A phenylalanine on one of the target's helices formed the landmark of this site, a largely hydrophobic surface bordered by arginines. The target was a STAS/SEC14 domain-containing protein from an Anaerolineae bacterium, and the binder was a helical minibinder of 67 residues. Nothing here was measured; all structures and binding effects were computational predictions.

Target sequence: MTNDPMTAPTRTVIVKAGYRRERLPGNILIMRLLDSQRESLDAWYEDCCKCMSAWRPGRRLRYLHDIRHAEYITPYATERVIRVLAKMRQLPVTDGRGAILLQTPALGSVLGTFFKRRTYANWQVQFFNDEHEAIRWLEW

Starting binder: MKTEEEIVERIKEEAKEIAKEFEEFLKELGIDPEEFFKKNGVGSFTLYFIVLLAIVTVDDFNSFFRR

Predicted structure:
Amino acid sequence: MTNDPMTAPTRTVIVKAGYRRERLPGNILIMRLLDSQRESLDAWYEDCCKCMSAWRPGRRLRYLHDIRHAEYITPYATERVIRVLAKMRQLPVTDGRGAILLQTPALGSVLGTFFKRRTYANWQVQFFNDEHEAIRWLEW
Amino acid sequence: MKTEEEIVERIKEEAKEIAKEFEEFLKELGIDPEEFFKKNGVGSFTLYFIVLLAIVTVDDFNSFFRR
């Protein structure tokens, strides 16, 4: 169940299994995986497909994947991500920012440095350990 | 025109190559990749998953920015 049309806007849009989706001002999508269970990954996958279907050319794309609580990743999770990415590549995004929120600071730091040399002008991805810092970057 | 399955297979190949390049990058920094992943609780699937989430690529731009 999503927002009731008579209710004032809230941050939380979806609650299903271990998946949470929130929406912030500036049309920033927060996608949280609280665990790596199949049902949670299915909810995440379905919501990603829904969000991509609703997206229109000319709009900015702003999203955060919170995977701080996904302690391990399975082949099932990997297959789902590959399918989402295959669909994302077909979107004509001209102004995109994707944040990946991690638990491990050392991993985030090294990945951030590594991916700087793979920067795309139209669609940037960065790693964070602090949610507030990630959201501040997505507002730009 | 490419099918979704063809796109999926290309993404898998790109992710493997980028993950390998990441391990080489760690070595350039003097970091043993196996010890780094073990110390930080990172398995090979976790690394591959993170690389996949970071890949949004258009093939031509990858070539340009890797230089």
């Amino acid at each position: 169940m999503t927002n009731d049309p008579m209710t004032a806007p809230t941050r939380t849009v979806i609650v299903k299994a271990g998946y949470r989706r929130e929406r912030l001002p500036g049309n920033i999508l927060i996608m949280r995986l609280l665990d790596s269970q199949r049902e949670s990954l299915d909810a995440w996958y379905e919501d990603c497909c829904k969000c991509m279907s609703a997206w229109r050319p000319g709009r900015r794309l702003r999203y955060l994947h919170d995977i701080r609580h996904a302690e391990y990743i399975t082949p099932y999770a990997t297959e789902r991500v590959i399918r989402v990415l295959a669909k994302m590549r077909q979107l004509p995004v001209t102004d995109g920012r994707g944040a990946i929120l991690l638990q491990t600071p050392a991993l985030g730091s090294v990945l951030g440095t590594f991916f700087k040399r793979r920067t795309y002008a139209n669609w940037q991805v960065q790693f964070f350990n602090d949610e507030h810092e990630a959201i501040r970057w997505l507002e730009w | 025109m490419k099918t979704e399955e063809e796109i999926v297979e290309r993404i898998k190949e790109e992710a493997k190559e980028i993950a390998k390049e990441f391990e080489e990058f760690l070595k350039e920094l003097g970091i043993d990749p196996e010890e780094f992943f073990k110390k930080n609780g990172v398995g090979s699937f976790t690394l591959y998953f993170i690389v996949l989430l970071a890949i949004v690529t258009v093939d031509d731009f990858n070539s340009f920015f890797r230089r």

That phenylalanine, target F114, lay against binder helix 1, while helix 3 covered the nonpolar patch around target I67 and V81. Each round made several swaps in the baseline, meaning the best binder so far.

## Round 1: F25M/L52F

Binder F25 rested on target V110, T113, F114 and R117, and L52 on target V81, I82 and L85. The variant scored below the baseline. The binder shifted, leaving M25 with only F114 and F52 with only L85. Losing a broad ring at one position and adding bulk at the other may both have spoiled the fit.

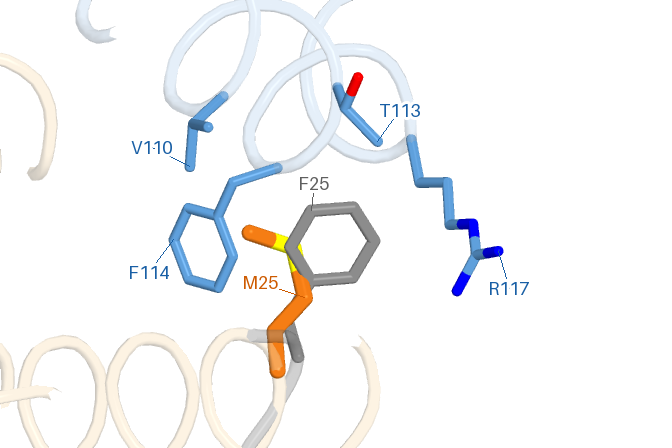
F25M beside target V110, T113, F114 and R117, with the old side chain gray, the new one orange and target residues blue. Each close-up shows one of several predicted models, with close polar atoms joined by dashes; a bond that most other predictions lack is treated as absent in the text.

## Round 2: E4D/E21R/N62Q

In helix 1, E4 formed salt bridges with target R83 and K87, while E21 paired with target R118 and touched F114. Binder N62 had no steady partner. Predicted affinity decreased. Neither D4 nor Q62 held a contact, and R21 kept only F114. Placing a positive charge near R118 was one plausible cost.

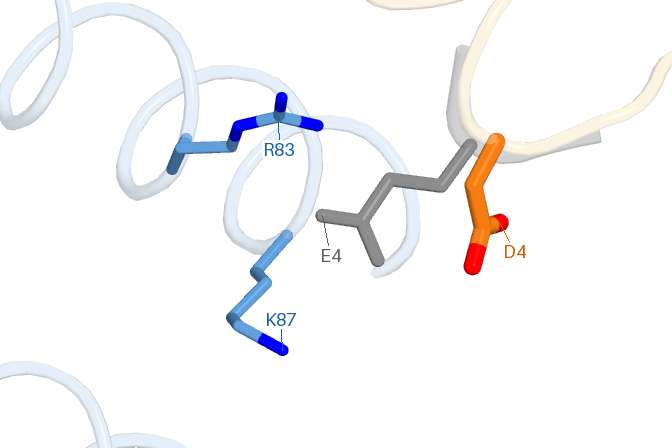
E4D with target R83 and K87.

## Round 3: V8K/I55M

V8 in helix 1 lay against target I82 and R83, and I55 in helix 3 against target L85. The predicted effect was positive, and both swaps entered the baseline. K8 kept I82 and M55 kept L85, while binder L26 gained target V110. The contacts did not readily explain the gain, since K8 sat near the like-charged R83 and binder E4 and E5 lost their salt bridges.

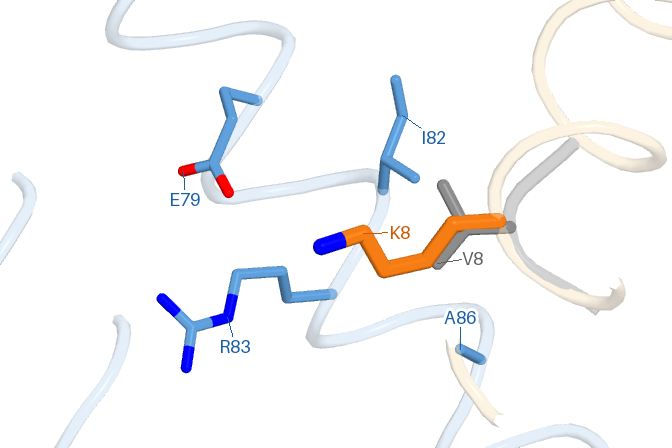
V8K among target E79, I82, R83 and A86.

## Round 4: V58L/R66L

Loop residue V58 only grazed target R89 and R118, as R66 in helix 4 did target Y120. This pair was expected to enhance affinity and was carried forward. L58 settled on target F115 and R118, L66 met R89, and binder T57 gained a hydrogen bond to the backbone of target V125. Both leucines probably exploited the hydrocarbon stems of the target's arginines.

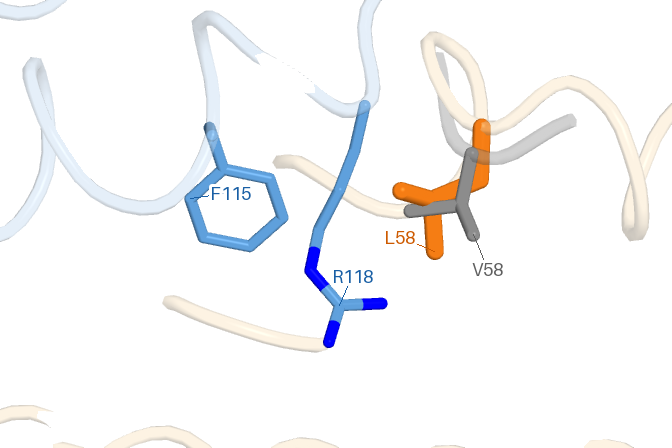
V58L next to target F115 and R118.

## Round 5: K8I/T46F

Binder K8 touched target I82 close to R83, and T46 in helix 3 touched target I73. The variant scored far below the baseline. I8 retained I82 and F46 added target E71 and L107, but binder I50 lost target I67 and L102. The rigid ring may have made its contacts at the expense of its neighbor's.

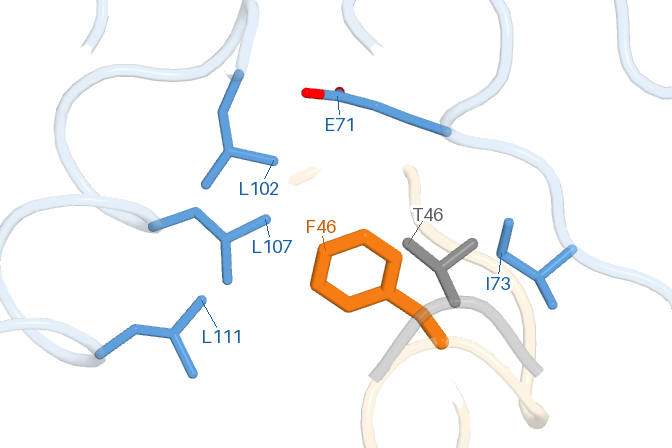
T46F amid target E71, I73, L102, L107 and L111.

## Round 6: I11M/F36V/I50W

I11 in helix 1 contacted target I82, L85 and A86; F36 in helix 2 covered target A106, L107 and V110; and I50 in helix 3 met target I67, L102, L111 and F127. Predicted affinity decreased sharply. The binder could not be placed reliably, so there were no contacts to interpret. Tryptophan may have been too large for position 50, though the other swaps could have contributed.

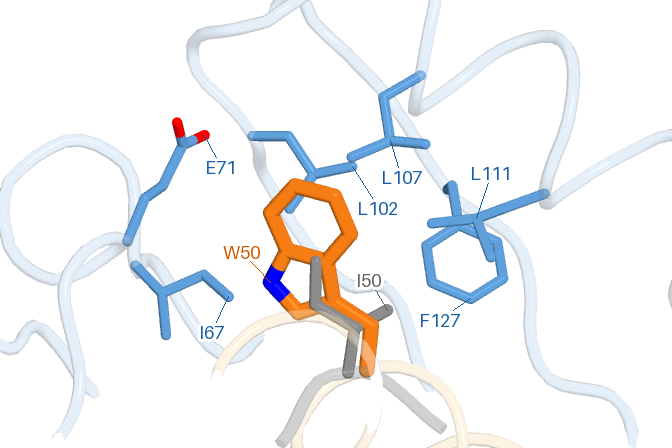
I50W with target I67, L102, L111 and F127.

## Round 7: I7L/L53I/L66I

I7 in helix 1 leaned on target A86 and R89, L53 in helix 3 reached target W44, H65, I67 and V81, and binder L66 touched R89. The predicted effect was strongly negative. L7 and I66 made only glancing contact, and I53 met just target H65 and I100. Because leucine and isoleucine are isomers, the likely cause was where the side chains branched.

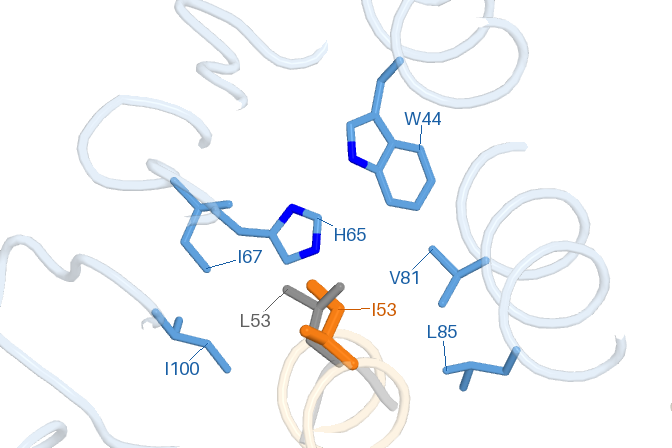
L53I near target W44, H65, I67, V81 and I100.

## Round 8: F36A/N62D

Binder F36 covered target A106, L107 and V110, and N62 in helix 4 now rested on target Y120. The variant was expected to be a much weaker binder. Neither replacement held a lasting contact. Alanine presumably left the ring's hydrophobic patch uncovered, although the new charge at 62 could also have mattered.

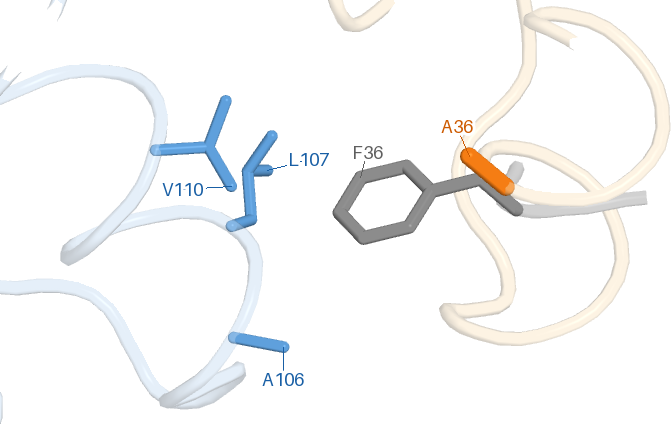
F36A opposite target A106, L107 and V110.

## Round 9: F25Y/F49M

Binder F25 lay on target T113, F114 and R117, while F49 in helix 3 sat among target I67, I73, A77 and V81. The pair scored far below the baseline. Y25 touched target V110 and F114 but left T113 and R117, and M49 lost A77. An added hydroxyl and a flexible chain may each have been a poor substitute for a plain ring.

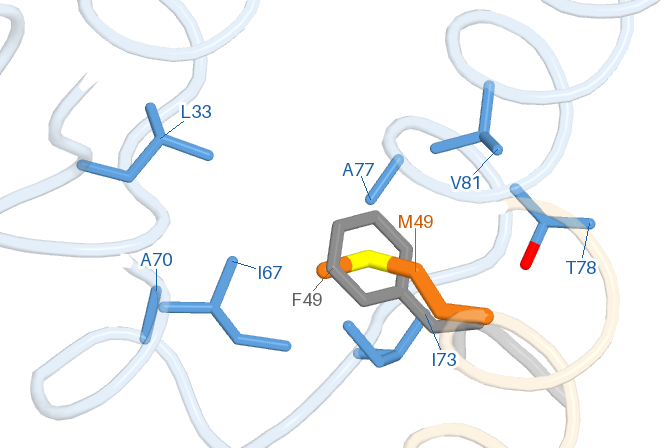
F49M among target I67, I73, A77 and V81.

## Round 10: L26W/F65L

L26 in helix 1 touched target V110, and F65 in helix 4 met target R89 through both packing and a backbone hydrogen bond. These swaps were expected to reduce affinity greatly. W26 found no additional partner, and L65 stayed on R89 without the hydrogen bond. Binder T57 also lost its backbone bond to target Y120. Renewed salt bridges from helix 1 apparently did not compensate.

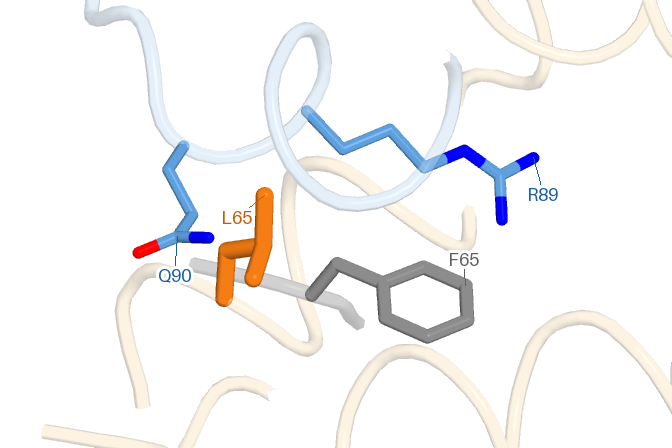
F65L by target R89 and Q90, with the old binder overlaid on the new pose.

## Round 11: F45E/V56A

In helix 3, F45 lay over target I73, T74 and P75, and V56 against target M88 and W123. Predicted affinity was essentially unchanged, so the baseline stood. Both replacements kept those partners, and E45 added a hydrogen bond to target T78. That gain may have been offset by binder T57 losing its bonds to the backbone of target W123 and V125.

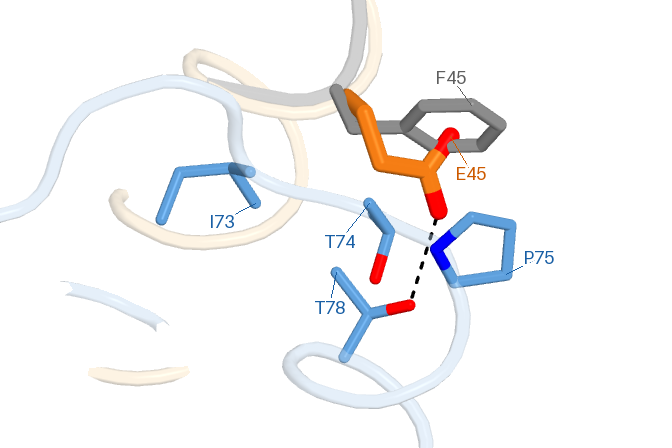
F45E alongside target I73, T74, P75 and T78.

## Round 12: T46M/T57P

Binder T46 touched target I73, while T57, at the end of helix 3, hydrogen-bonded to the backbone of target Y120, W123 and V125. The variant scored about level with the baseline and was not kept. M46 stayed on I73, and P57 lay against target L85, M88 and R89. Proline cannot donate hydrogen bonds, so new packing may have roughly repaid their loss.

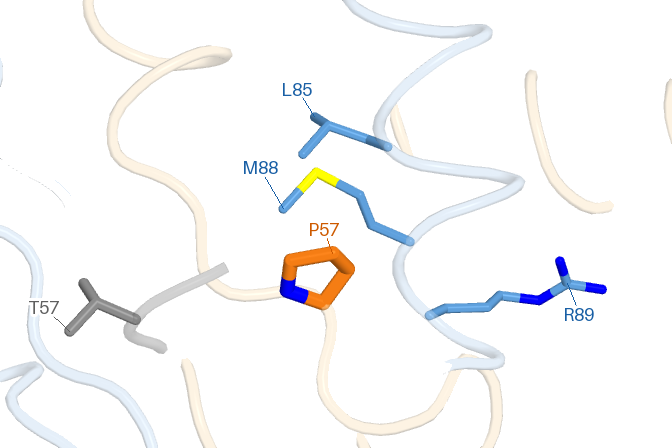
T57P near target L85, M88 and R89, with the old binder superposed on the new pose.

## Round 13: A54I/M55R

In helix 3, A54 faced target F115 and M55 faced target L85. Predicted affinity decreased steeply. The binder moved, with I54 reaching target V125 as well as F115 and R55 finding no stable partner. Extra bulk at 54 may have pushed the helix aside, and a charged group at 55 was probably a poor match for leucine.

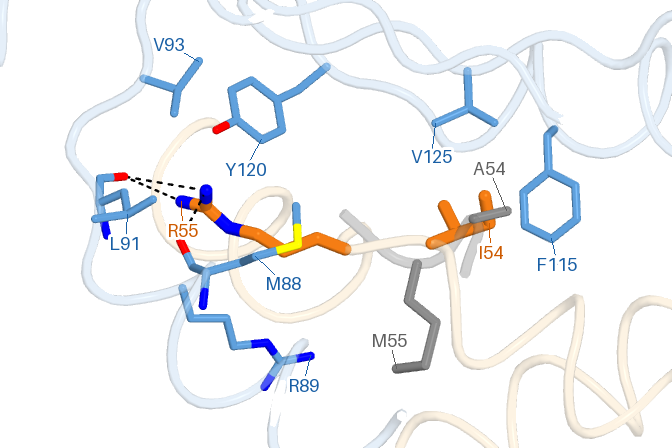
A54I/M55R with target M88, R89, F115, Y120 and V125.

## Round 14: F49N/F61S

Binder F49 nestled among target I67, I73, A77 and V81, and F61 in helix 4 lay on target L85 and R89. A far weaker binder was predicted. N49 kept I73 and hydrogen-bonded to target T78, while S61 disengaged. The new bond was probably little return for the nonpolar surface the rings had buried.

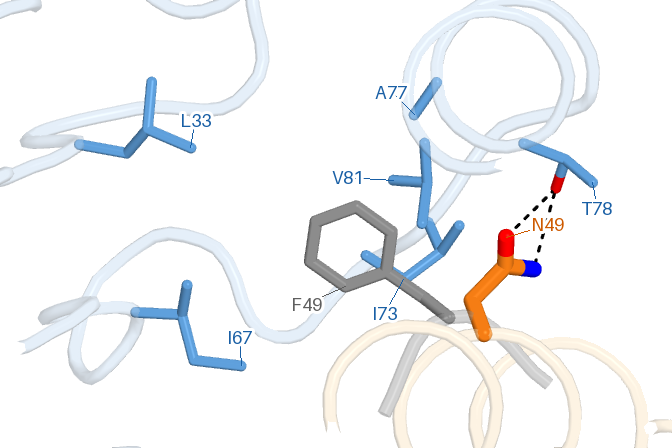
F49N amid target I67, I73, A77, T78 and V81.

## Round 15: L47I/L53Q

In helix 3, L47 merely brushed target L111, whereas L53 reached target W44, H65, I67 and V81. The predicted effect was large and negative. In a shifted pose, I47 had no steady contact and Q53 touched only target I100. As in round 7, replacing L53 cost it partners, suggesting that the pocket suited both leucine's shape and its nonpolar character.

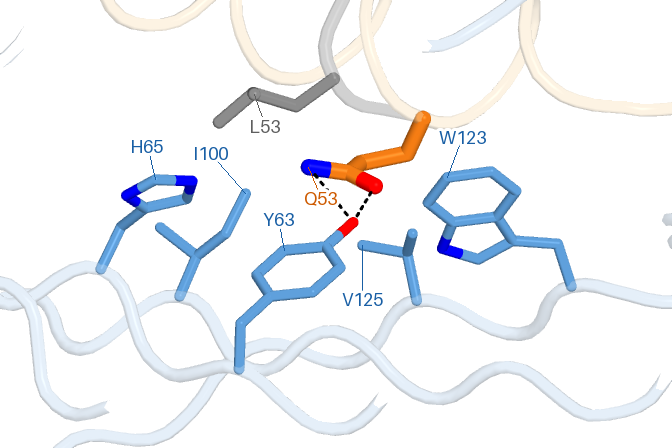
L53Q near target H65, I100, W123 and V125, with the old binder laid over the new pose.

## Round 16: V42L/F61V

Loop residue V42 touched target L107, and binder F61 spanned target L85 and R89. The variant scored far below the baseline. L42 remained on L107, but V61 kept only R89; binder L52 also lost L85, and L53 lost target V81. Either the shorter residue at 61 or the larger one at 42 may have unsettled helix 3.

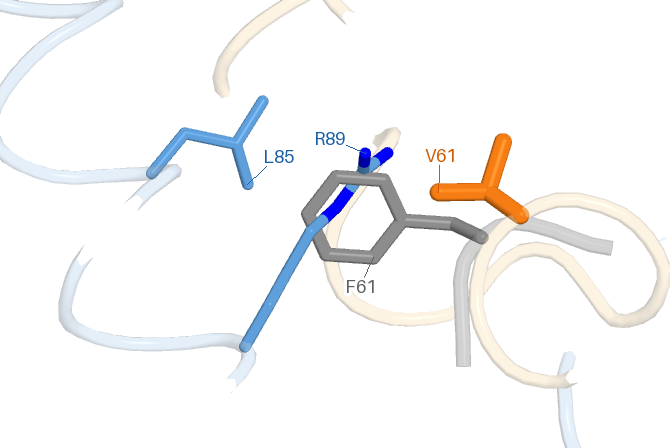
F61V facing target L85 and R89.

## Round 17: L58F/F61V

Binder L58 rested on target F115 and R118, and F61 on target L85 and R89. The swaps were expected to reduce affinity. F58 only skimmed target R89, R118 and Y120, V61 made no lasting contact, and binder T57 lost its bonds to target W123 and V125. A second decline with F61V cast suspicion on that swap without isolating it.

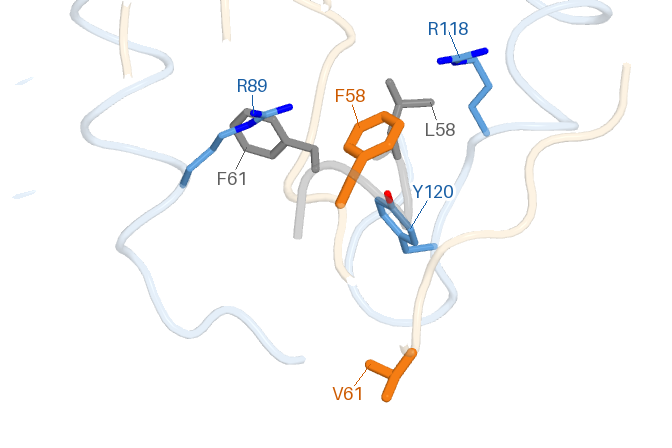
L58F/F61V with target R89, R118 and Y120, the old binder overlaid on the new pose.

## Round 18: F22H/F61N

F22 in helix 1 sat among target L107, V110, L111 and F114, and binder F61 lay on target L85 and R89. Predicted affinity decreased greatly. H22 retained only L111 and F114, and N61 had no stable partner. Smaller, more polar side chains probably covered both patches poorly.

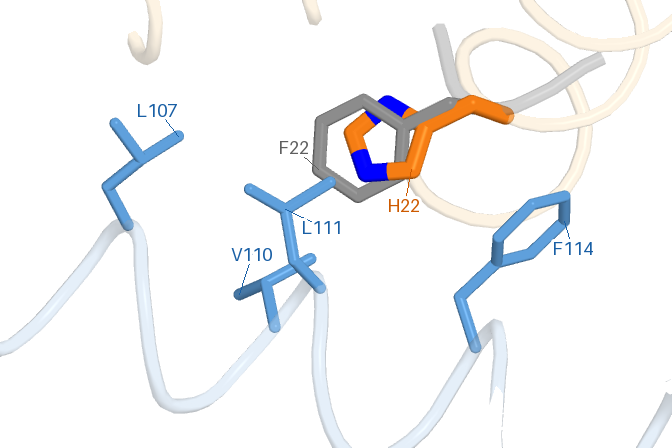
F22H among target L107, V110, L111 and F114.

## Round 19: K12R/F45E/V56P

K12 in helix 1 touched target I82. In helix 3, F45 covered target I73, T74 and P75, and V56 met target M88 and W123. The variant scored above the baseline and replaced it. With the old partners retained, R12 added a salt bridge to target E79, E45 hydrogen-bonded to target T78, and P56 also reached target L85. Since F45E/V56A had been neutral, R12, P56 or their combination with E45 probably made the difference.

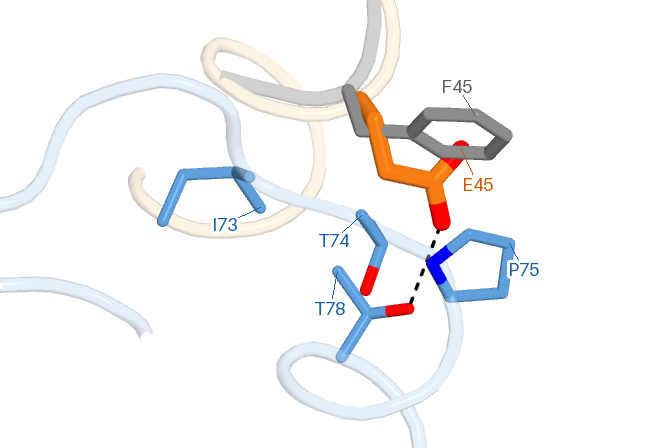
F45E against target I73, T74, P75 and T78.

## What this target wanted

The best design came from round 19 and carried V8K/K12R/F45E/I55M/V56P/V58L/R66L. It scored far above the start, with a confidently modelled interface.

Final binder: MKTEEEIKERIREEAKEIAKEFEEFLKELGIDPEEFFKKNGVGSETLYFIVLLAMPTLDDFNSFFLR

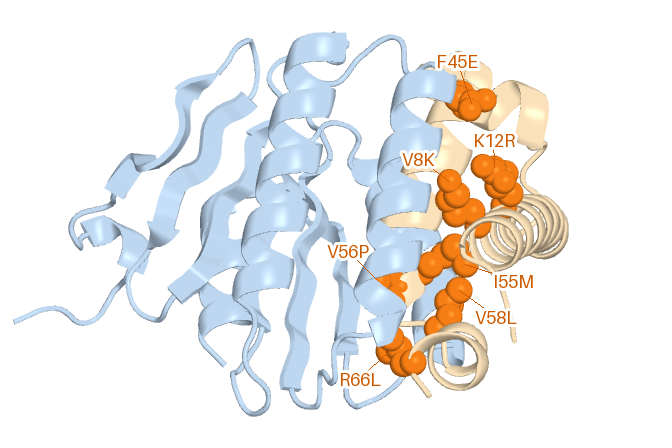
The whole final complex, with the target pale blue, the binder pale orange and side chains that differ from the start as orange spheres.

The predictions favored a closely fitted hydrophobic core, although swaps always came in groups and each position's role remained an inference. On binder helix 3, that meant phenylalanine at 49, isoleucine at 50 and leucines at 52 and 53, covering target I67, V81, L85 and L102, followed by a small residue at 54 and a nonpolar one at 55. Binder phenylalanines 22, 25 and 36 were favored along the target stretch from A106 to R117. Toward the binder's C-terminus, the preference was for leucine at 58 against target F115 and R118, and phenylalanines at 61 and 65 against target L85 and R89.

Around that core, the predictions accepted polar side chains with a matching partner, such as binder R12 with target E79, E21 with target R118 and E45 with target T78, while the salt bridges of binder E4 and E5 appeared dispensable. They disfavored shrinking the core rings, making core positions polar, altering the branching at 53, and introducing bulky aromatics at 26, 46, 50, 52 or 58.